# Fitting a nanobody to the surface of RlpA

A protein surface that mixes charged, polar and oily groups sets a binder an awkward problem. Covering it strips away water, and any buried polar group then needs a new partner. The site here is such a mixture, with short strands flanked by loops and a helix. It belongs to bacterial RlpA, a probable endolytic peptidoglycan transglycosylase.

The target sequence: MPRLSAVLLASVVTASACGASALETRTGRASYYSDALAGRSTASGEPYDPGELTAATRDLPFDTRVRVTRVDTGESVVVRVNDRGPFGDRRRIIDLSRAAAERLHMIREGVIEVRVEILAED

The starting nanobody: QVQLVESGGGLVQPGGSLRLSCAASRSSISDYNVGWYRQAPGKERESVASHTSSGSTYYADSVKGRFTISRDNAKNTVYLQMNSLKPEDTAVYYCTTYLGLLSPYSWGQGTQVTVSS

Predicted starting complex, target first:
């Protein structure tokens, strides 16, 4: 009796484990912008600043905060969505600013596997 | 592919005004973000103003309060109203359409704005 109920309760308990409310989790690949794009307009209208923690997604509202976790290392960074894309390869789910990519130690690799957690507004 | 042709540039005195127009053809601009960039001699091209497809606007700090970007989707045209012009506004002004930072940008050929006594 309690073990079947505990399994169902464990599923509910897993939902409460986040410090910040995570609305949704996505998995896929991340890449990052070239510094040559500095100062060009993003889809939000603001210019790209390689030193800010920002990202592109296809569908999240601008100013949405997401936690990007590098799967093989567990390192993570929180970024603000201010751009649209990537549009080509469906496996790529996010493009990161240079600063965000540096925090994930991904510059040399260029493309990594990530988990993206969509954070609730405060 | 969107084609863009700018017009309305010219010589103007400091404190004066100009209105730039950007006529688009071959595709509607209504789903695109649009913008104005400028390039002064010896400087890199810089974003001046953007008008997103959802209606939000962005302005560079150097032009905020003096320049206004607008669009008329029915006329397939983008505008830049430039007031209180200063010599440092002297540049070639380019109209552009884009979807995001990594999308292909469409550019016009540019129009010269010269602010001089």
């Amino acid at each position: 009796m309690p073990r079947l109920s505990a399994v169902l309760l464990a599923s509910v308990v897993t939902a409460s484990a986040c410090g910040a409310s995570a609305l949704e989790t996505r998995t896929g690949r991340a890449s990052y912008y070239s510094d040559a794009l500095a100062g060009r307009s993003t889809a939000s209208g603001e210019p790209y600043d390689p030193g800010e923690l920002t990202a592109a997604t296809r569908d999240l509202p601008f100013d949405t905060r997401v936690r990007v976790t590098r799967v093989d290392t567990g390192e993570s960074v929180v970024v603000r969505v201010n751009d649209r894309g990537p549009f080509g390869d469906r496996r790529r789910i996010i493009d990161l600013s240079r600063a965000a990519a540096e925090r994930l130690h991904m510059i040399r690799e260029g493309v990594i596997e990530v988990r993206v957690e969509i954070l609730a507004e405060d | 592919q969107v084609q863009l042709v700018e017009s309305g540039g010219g010589l103007v005195q400091p404190g004066g005004s100009l209105r730039l127009s950007c006529a688009a053809s071959r595709s509607s601009i209504s789903d695109y973000n649009v913008g104005w960039y400028r390039q002064a001699p010896g400087k890199e091209r810089e974003s001046v103003a953007s008008h997103t497809s959802s209606g939000s606007t962005y302005y560079a700090d150097s032009v905020k309060g003096r320049f206004t970007i607008s669009r008329d989707n029915a006329k397939n045209t983008v505008y830049l109203q430039m007031n209180s012009l200063k010599p440092e506004d002297t540049a070639v002004y380019y109209c552009t359409t884009y979807l995001g930072l990594l999308s292909p940008y469409s550019w016009g050929q540019g129009t010269q704005v010269t602010v001089s006594s």

Residues are numbered sequentially along each chain, not by an antibody scheme. Every structure and every effect on binding described here is computed, not measured. Each trial makes one change to the incumbent, the best design so far.

## CDR3 against the target

What happens when Leu101Glu puts an acid in the binder's CDR3? Computed binding goes down. The leucine nestles among the target's Tyr33, Leu37, Arg40 and Tyr48, and its backbone hydrogen-bonds to the target's Asp83. With glutamate, the model finds no reliable placement for the nanobody. A carboxylate probably pays too much to shed its water in this largely oily patch.

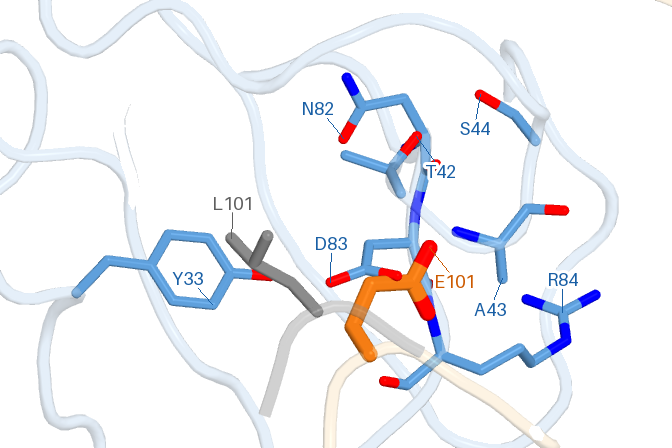
Leu101Glu laid onto the earlier pose near the target's Tyr33, Thr42 and Asp83, with the old side chain gray, the new one orange and target residues blue. Only one of the repeated predictions is pictured each time, with dashes for its possible hydrogen bonds; some don't hold up in repeat predictions, and the text doesn't count them.

How does Tyr98Ser fare in the same loop? It comes out behind in the prediction. The tyrosine lies against the target's Ser41 and Thr42 and hydrogen-bonds to the Thr42 backbone, while the serine variant has no dependable pose. Serine keeps a hydroxyl, but presumably cannot cover the surface that a ring does.

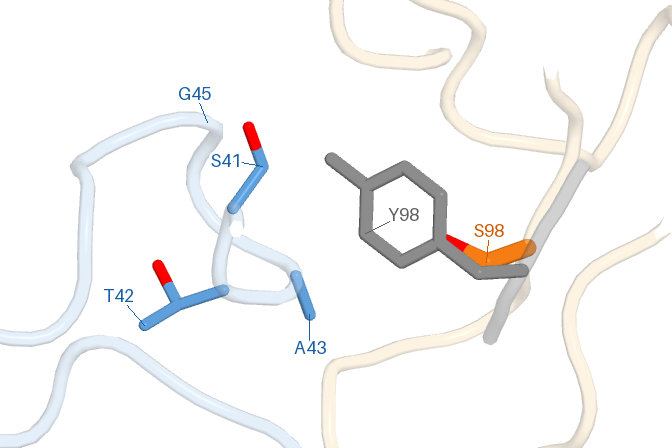
Tyr98Ser beside the target's Ser41, Thr42, Ala43 and Gly45.

## Around the target's Ser41 to Gly45

What does Asn33Glu do in CDR1? The variant is less likely to bind, by the model. The binder's asparagine only grazes the target's Ala43, yet glutamate leaves the docking uncertain. So light a contact explains little, though a longer, charged side chain may be hard to accommodate here.

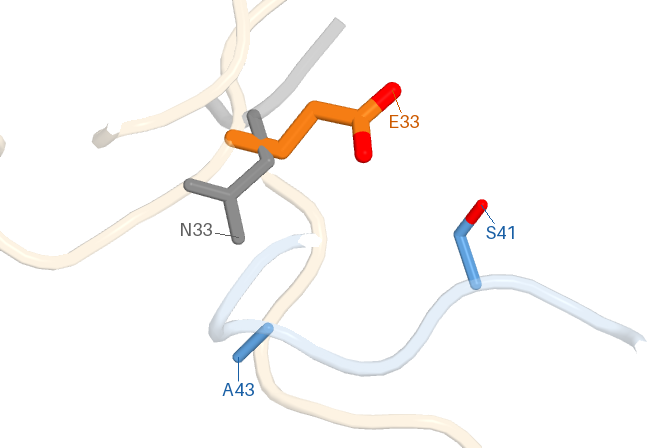
Asn33Glu with the target's Ser41 and Ala43.

What follows from Ser50Arg in CDR2? The change is expected to reduce affinity. The serine hydrogen-bonds to the target's Ser41 and sits against Gly45, and with arginine no convincing complex forms. Glycine lets a partner come very close to the backbone, which probably leaves little room for a long side chain.

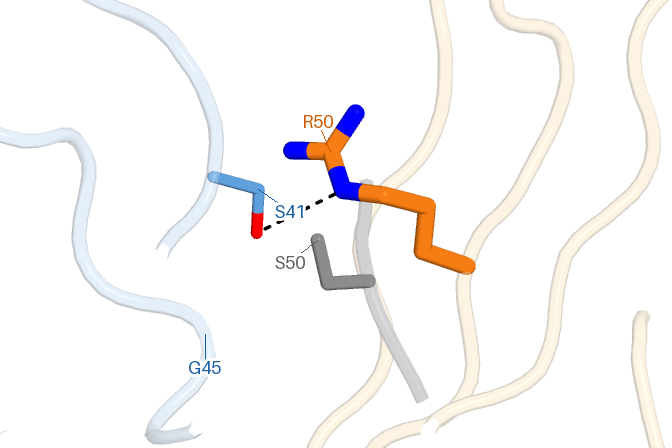
Ser50Arg next to the target's Ser41 and Gly45.

How does the model take Thr52Tyr, a little further along? Computed binding falls. The threonine rests on the target's Ser44, whereas the tyrosine variant cannot be placed with confidence. The ring may be too bulky for a spot where the target's loop already meets the binder.

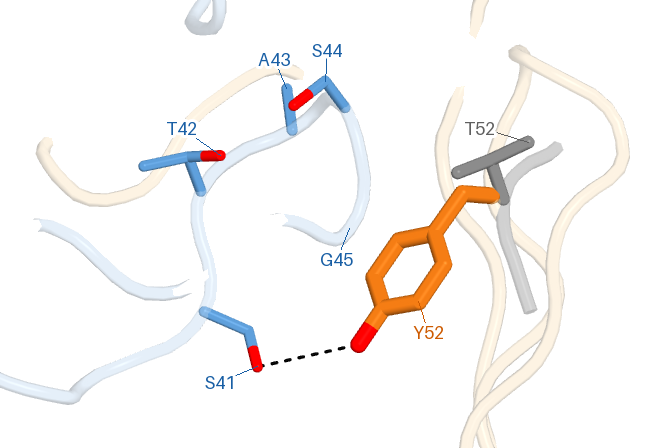
Thr52Tyr alongside the target's Ser41 to Gly45.

What is the effect of Tyr98Phe, which removes just a hydroxyl? It comes out ahead in the prediction and becomes the incumbent. Phenylalanine stays against the target's Ser41 but gives up tyrosine's contact and hydrogen bond with Thr42. Taken with the serine trial, this suggests that the ring is what matters, and that the hydrogen bond may not repay the cost of burying a hydroxyl.

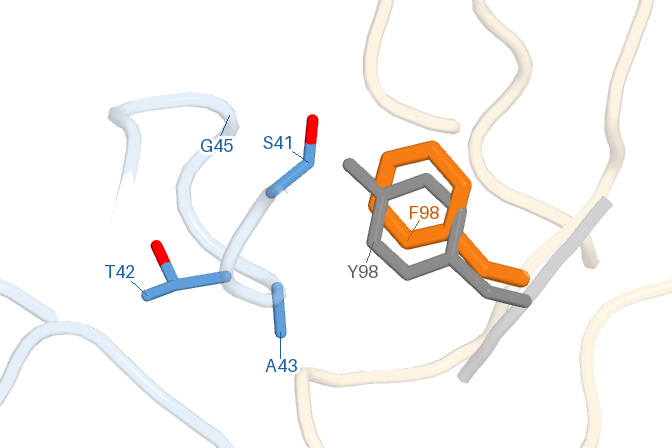
Tyr98Phe with the target's Ser41, Thr42, Ala43 and Gly45.

And what of Ser56Arg in CDR2? Computed binding goes up, and the arginine is carried forward alongside Phe98. The serine has no lasting contact with the target. Arginine reaches the target's Ser44, lying against it and hydrogen-bonding to its backbone, and forms a salt bridge with the target's Asp63. Its length and charge apparently give an idle position partners to work with.

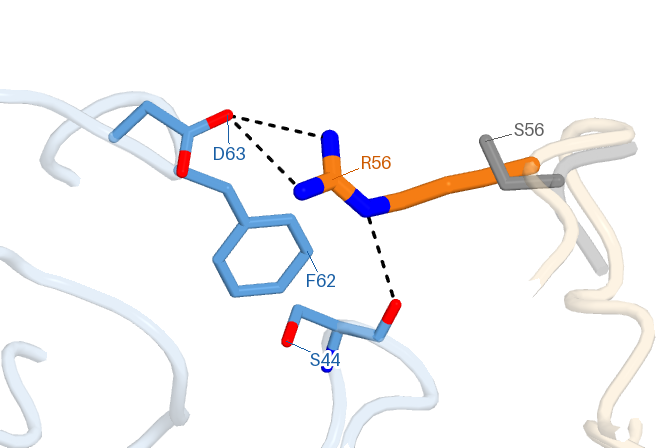
Ser56Arg with the target's Ser44, Phe62 and Asp63.

## Along the CDR3 loop

How does a positive charge fare, with Leu101Lys? The design falls far behind in the prediction. Leucine's fit among the target's Tyr33, Leu37, Arg40 and Tyr48 gives way to an unreliable pose. Since both charges do worse here, the likely problem is burying a charge at all.

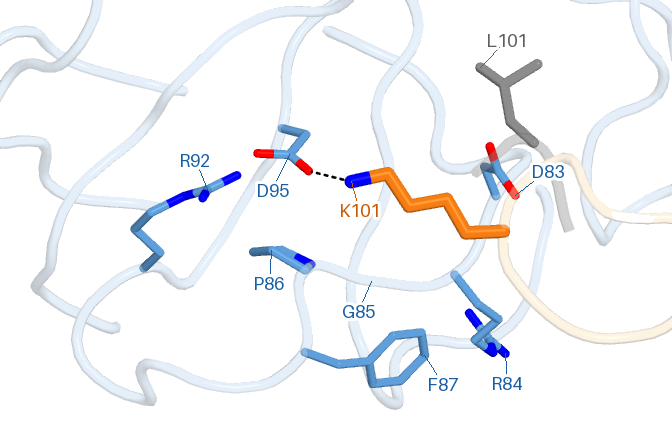
Leu101Lys with target residues including Asp83, Phe87, Arg92 and Asp95.

What comes of Tyr105Phe? It is expected to enhance affinity greatly, and it joins Phe98 and Arg56 in the incumbent. The tyrosine leans on the target's Arg40 and hydrogen-bonds to the Ser41 backbone. Phenylalanine loses that bond but lies against both residues, while the binder's Arg56 loses its packing against Ser44. The ring may settle better without a hydroxyl to satisfy, though the contacts hardly explain so large a gain.

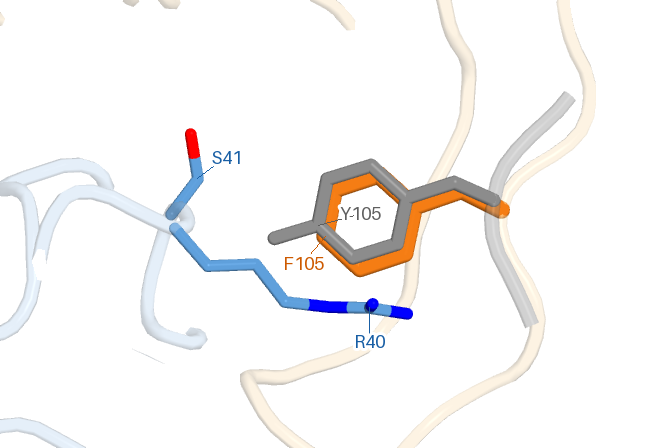
Tyr105Phe beside the target's Arg40 and Ser41.

Where does Leu99Pro leave the design? Computed binding drops sharply. The leucine, which meets the target's Phe87 in the starting design, by now only brushes Ala43. Proline brushes Ala43 and Arg84, and the binder's Phe98 even gains contact with the target's Thr42 and Gly45. None of that explains the loss, but proline restricts the backbone and lacks an amide hydrogen, so it may strain the loop.

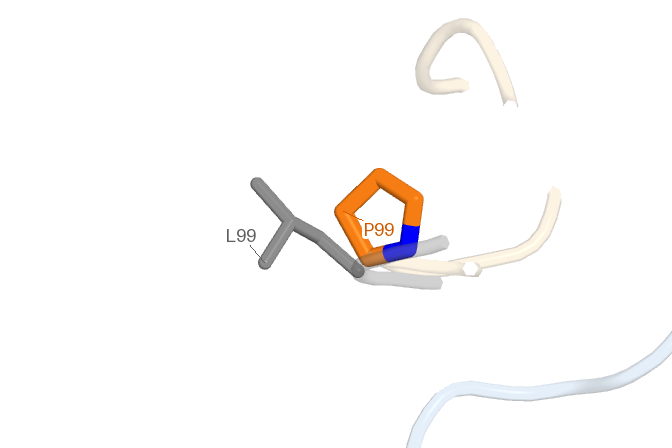
Leu99Pro, with no target residue close enough to be drawn.

What about Leu101Met, one oily side chain for another? The variant is less likely to bind, by the model. Both residues touch the target's Tyr33, Leu37, Arg40, Thr42 and Tyr48, with backbone hydrogen bonds to Arg40 and Asp83. The contacts do not tell them apart. Perhaps branched leucine fills the space better, or flexible methionine loses more freedom when held still.

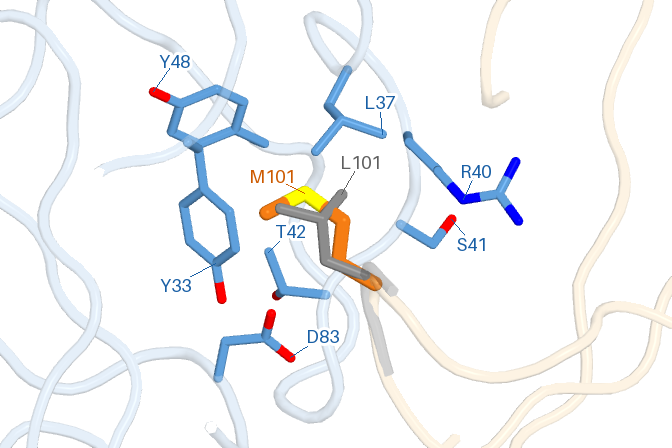
Leu101Met among the target's Tyr33, Leu37, Arg40, Thr42, Tyr48 and Asp83.

Does Ser103Phe shift the balance? Computed binding is essentially unchanged, and the incumbent keeps its serine. That residue's backbone hydrogen-bonds to the target's Arg40, whereas phenylalanine loses the bond and meets the target's Phe87. The loss and the gain seem to cancel.

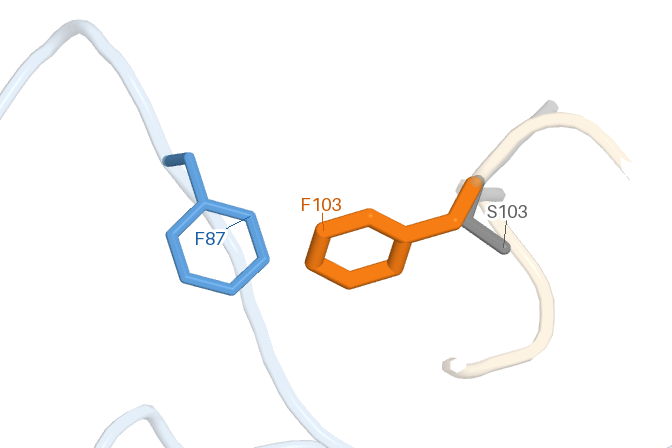
Ser103Phe with the target's Phe87.

## CDR2 and CDR3 beside the target's strands

What does Ser50Asp do? It is expected to reduce affinity severely. In this incumbent, the serine sits against the target's Gly45 and hydrogen-bonds to its backbone. With aspartate, the model cannot settle on a pose. Although short, aspartate would crowd a negative charge against the backbone and near the target's Glu46, a plausible source of trouble.

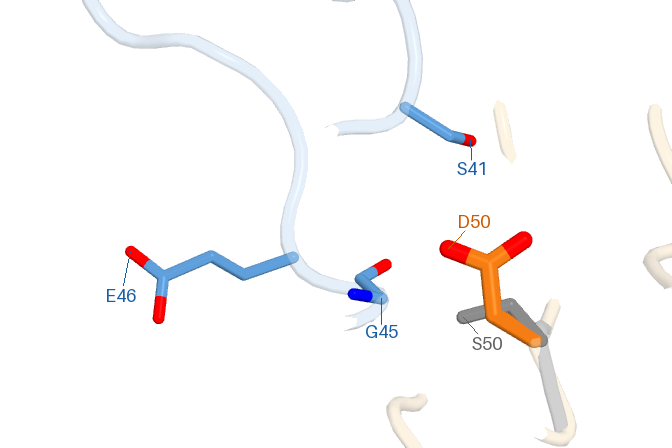
Ser50Asp laid onto the earlier pose, with the target's Ser41, Gly45 and Glu46.

How does Tyr58Lys turn out? Computed binding goes down steeply. The tyrosine spreads across the target's Gly45, Glu46 and Pro47, and the lysine variant has no trustworthy placement. Lysine could in principle pair with the glutamate, but a flat ring over backbone and proline appears to be worth much more.

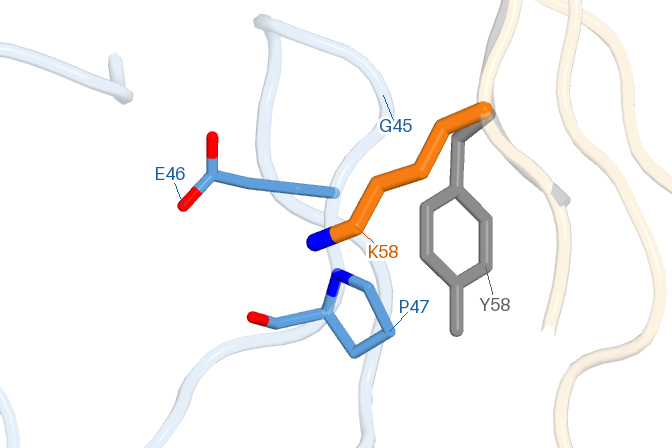
Tyr58Lys laid onto the earlier pose, with the target's Gly45, Glu46 and Pro47.

What happens when Leu99Gln brings in a polar side chain? The two designs come out about level in the prediction, so leucine stays. Each residue makes only glancing contact with the target's Ala43, which suggests that an oily side chain adds little here.

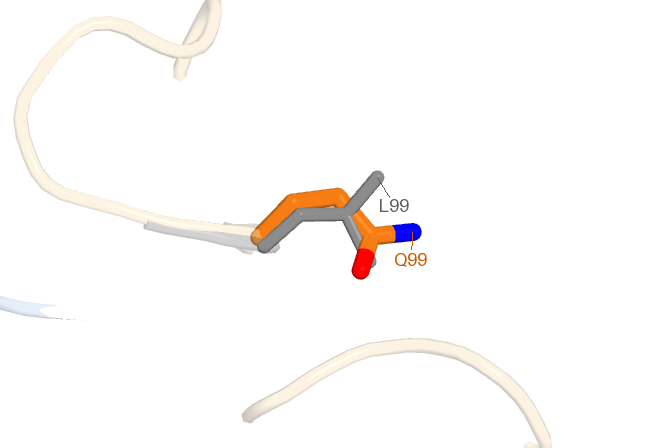
Leu99Gln, with no target residue near enough to show.

How does Ser50Arg behave now that the binder carries Arg56, Phe98 and Phe105? It is far less likely to bind than the incumbent, by the model. Serine's close approach and hydrogen bond to the target's Gly45 are replaced by an uncertain pose. Alongside the aspartate result, this points to a tight space that suits a small, neutral residue.

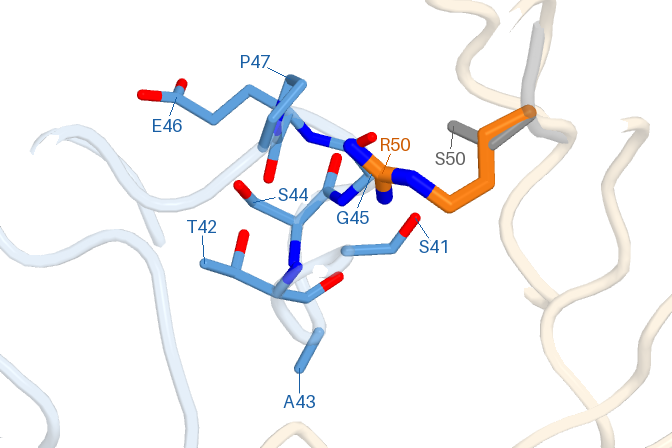
Ser50Arg laid onto the earlier pose, beside the target's Ser41 to Pro47.

What does Leu99Ile, a swap between isomers, bring? Computed binding goes down. Isoleucine skims the target's Ala43 just as leucine does, so the contacts offer no explanation. It does branch right next to the backbone. With proline also disfavored and glutamine tolerated, this position may need backbone freedom more than any particular contact.

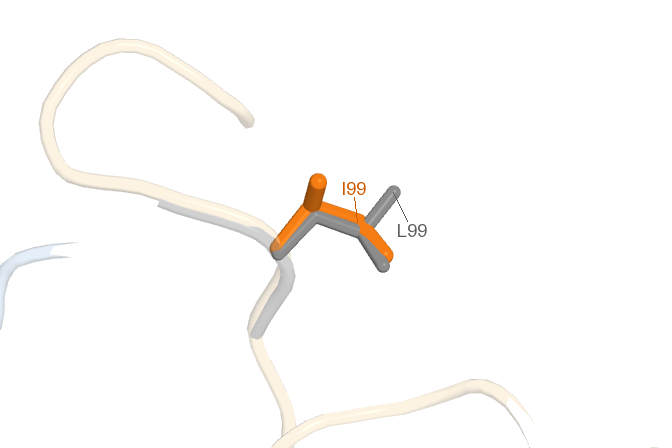
Leu99Ile, with no target residue within drawing range.

What is the effect of Phe105Leu? It lands far behind in the prediction. Phenylalanine lies against the target's Arg40 and Ser41, while leucine yields no well-defined complex. Oiliness alone seems insufficient, perhaps because a broad aromatic face fits an arginine and the adjoining strand in a way leucine cannot.

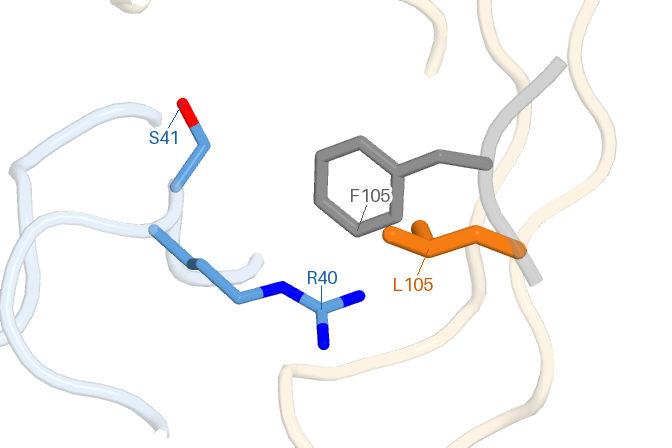
Phe105Leu with the target's Arg40 and Ser41.

## What this surface wants

The best design overall carries Ser56Arg, Tyr98Phe and Tyr105Phe. It comes out far ahead of the start in the prediction, and its interface is modelled with confidence.

Its sequence: QVQLVESGGGLVQPGGSLRLSCAASRSSISDYNVGWYRQAPGKERESVASHTSSGRTYYADSVKGRFTISRDNAKNTVYLQMNSLKPEDTAVYYCTTFLGLLSPFSWGQGTQVTVSS

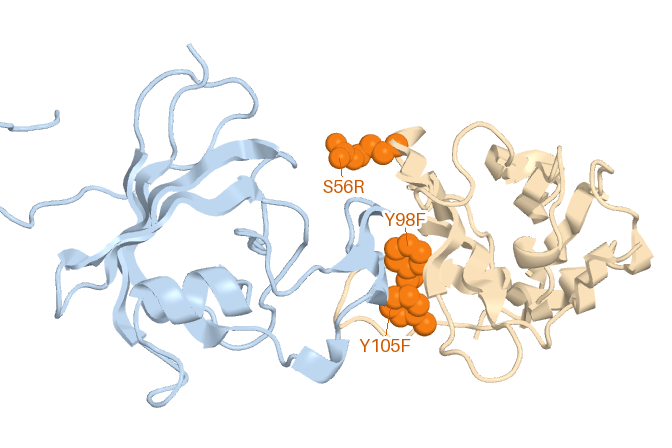
The whole final complex, with the target pale blue, the binder pale orange and the side chains that differ from the start as orange spheres.

The predictions favor a binder that fits closely along the target's Arg40 to Pro47. They prefer aromatic rings at binder positions 98 and 105, against the target's Ser41, with phenylalanine ahead of tyrosine at both. They also favor the binder's Tyr58 over the target's Gly45 to Pro47, and its Leu101 in the patch formed by the target's Tyr33, Leu37, Arg40, Thr42 and Tyr48.

Close to the target's backbone, the model prefers the binder's compact, neutral Asn33, Ser50 and Thr52 to the replacements tried. The framework's Tyr37 hydrogen-bonds to the target's Ser41, though no trial tests it. Added charge is favored at binder position 56, where arginine pairs with the target's Asp63 and, in the final complex, also touches Phe62 and bonds to the Ser44 backbone.

Binder position 103 accepts serine or phenylalanine, and 99 accepts leucine or glutamine. The predictions argue against charge at binder positions 33, 50, 58 and 101, extra bulk at 50 and 52, proline or isoleucine at 99, and removing the rings at 58, 98 and 105.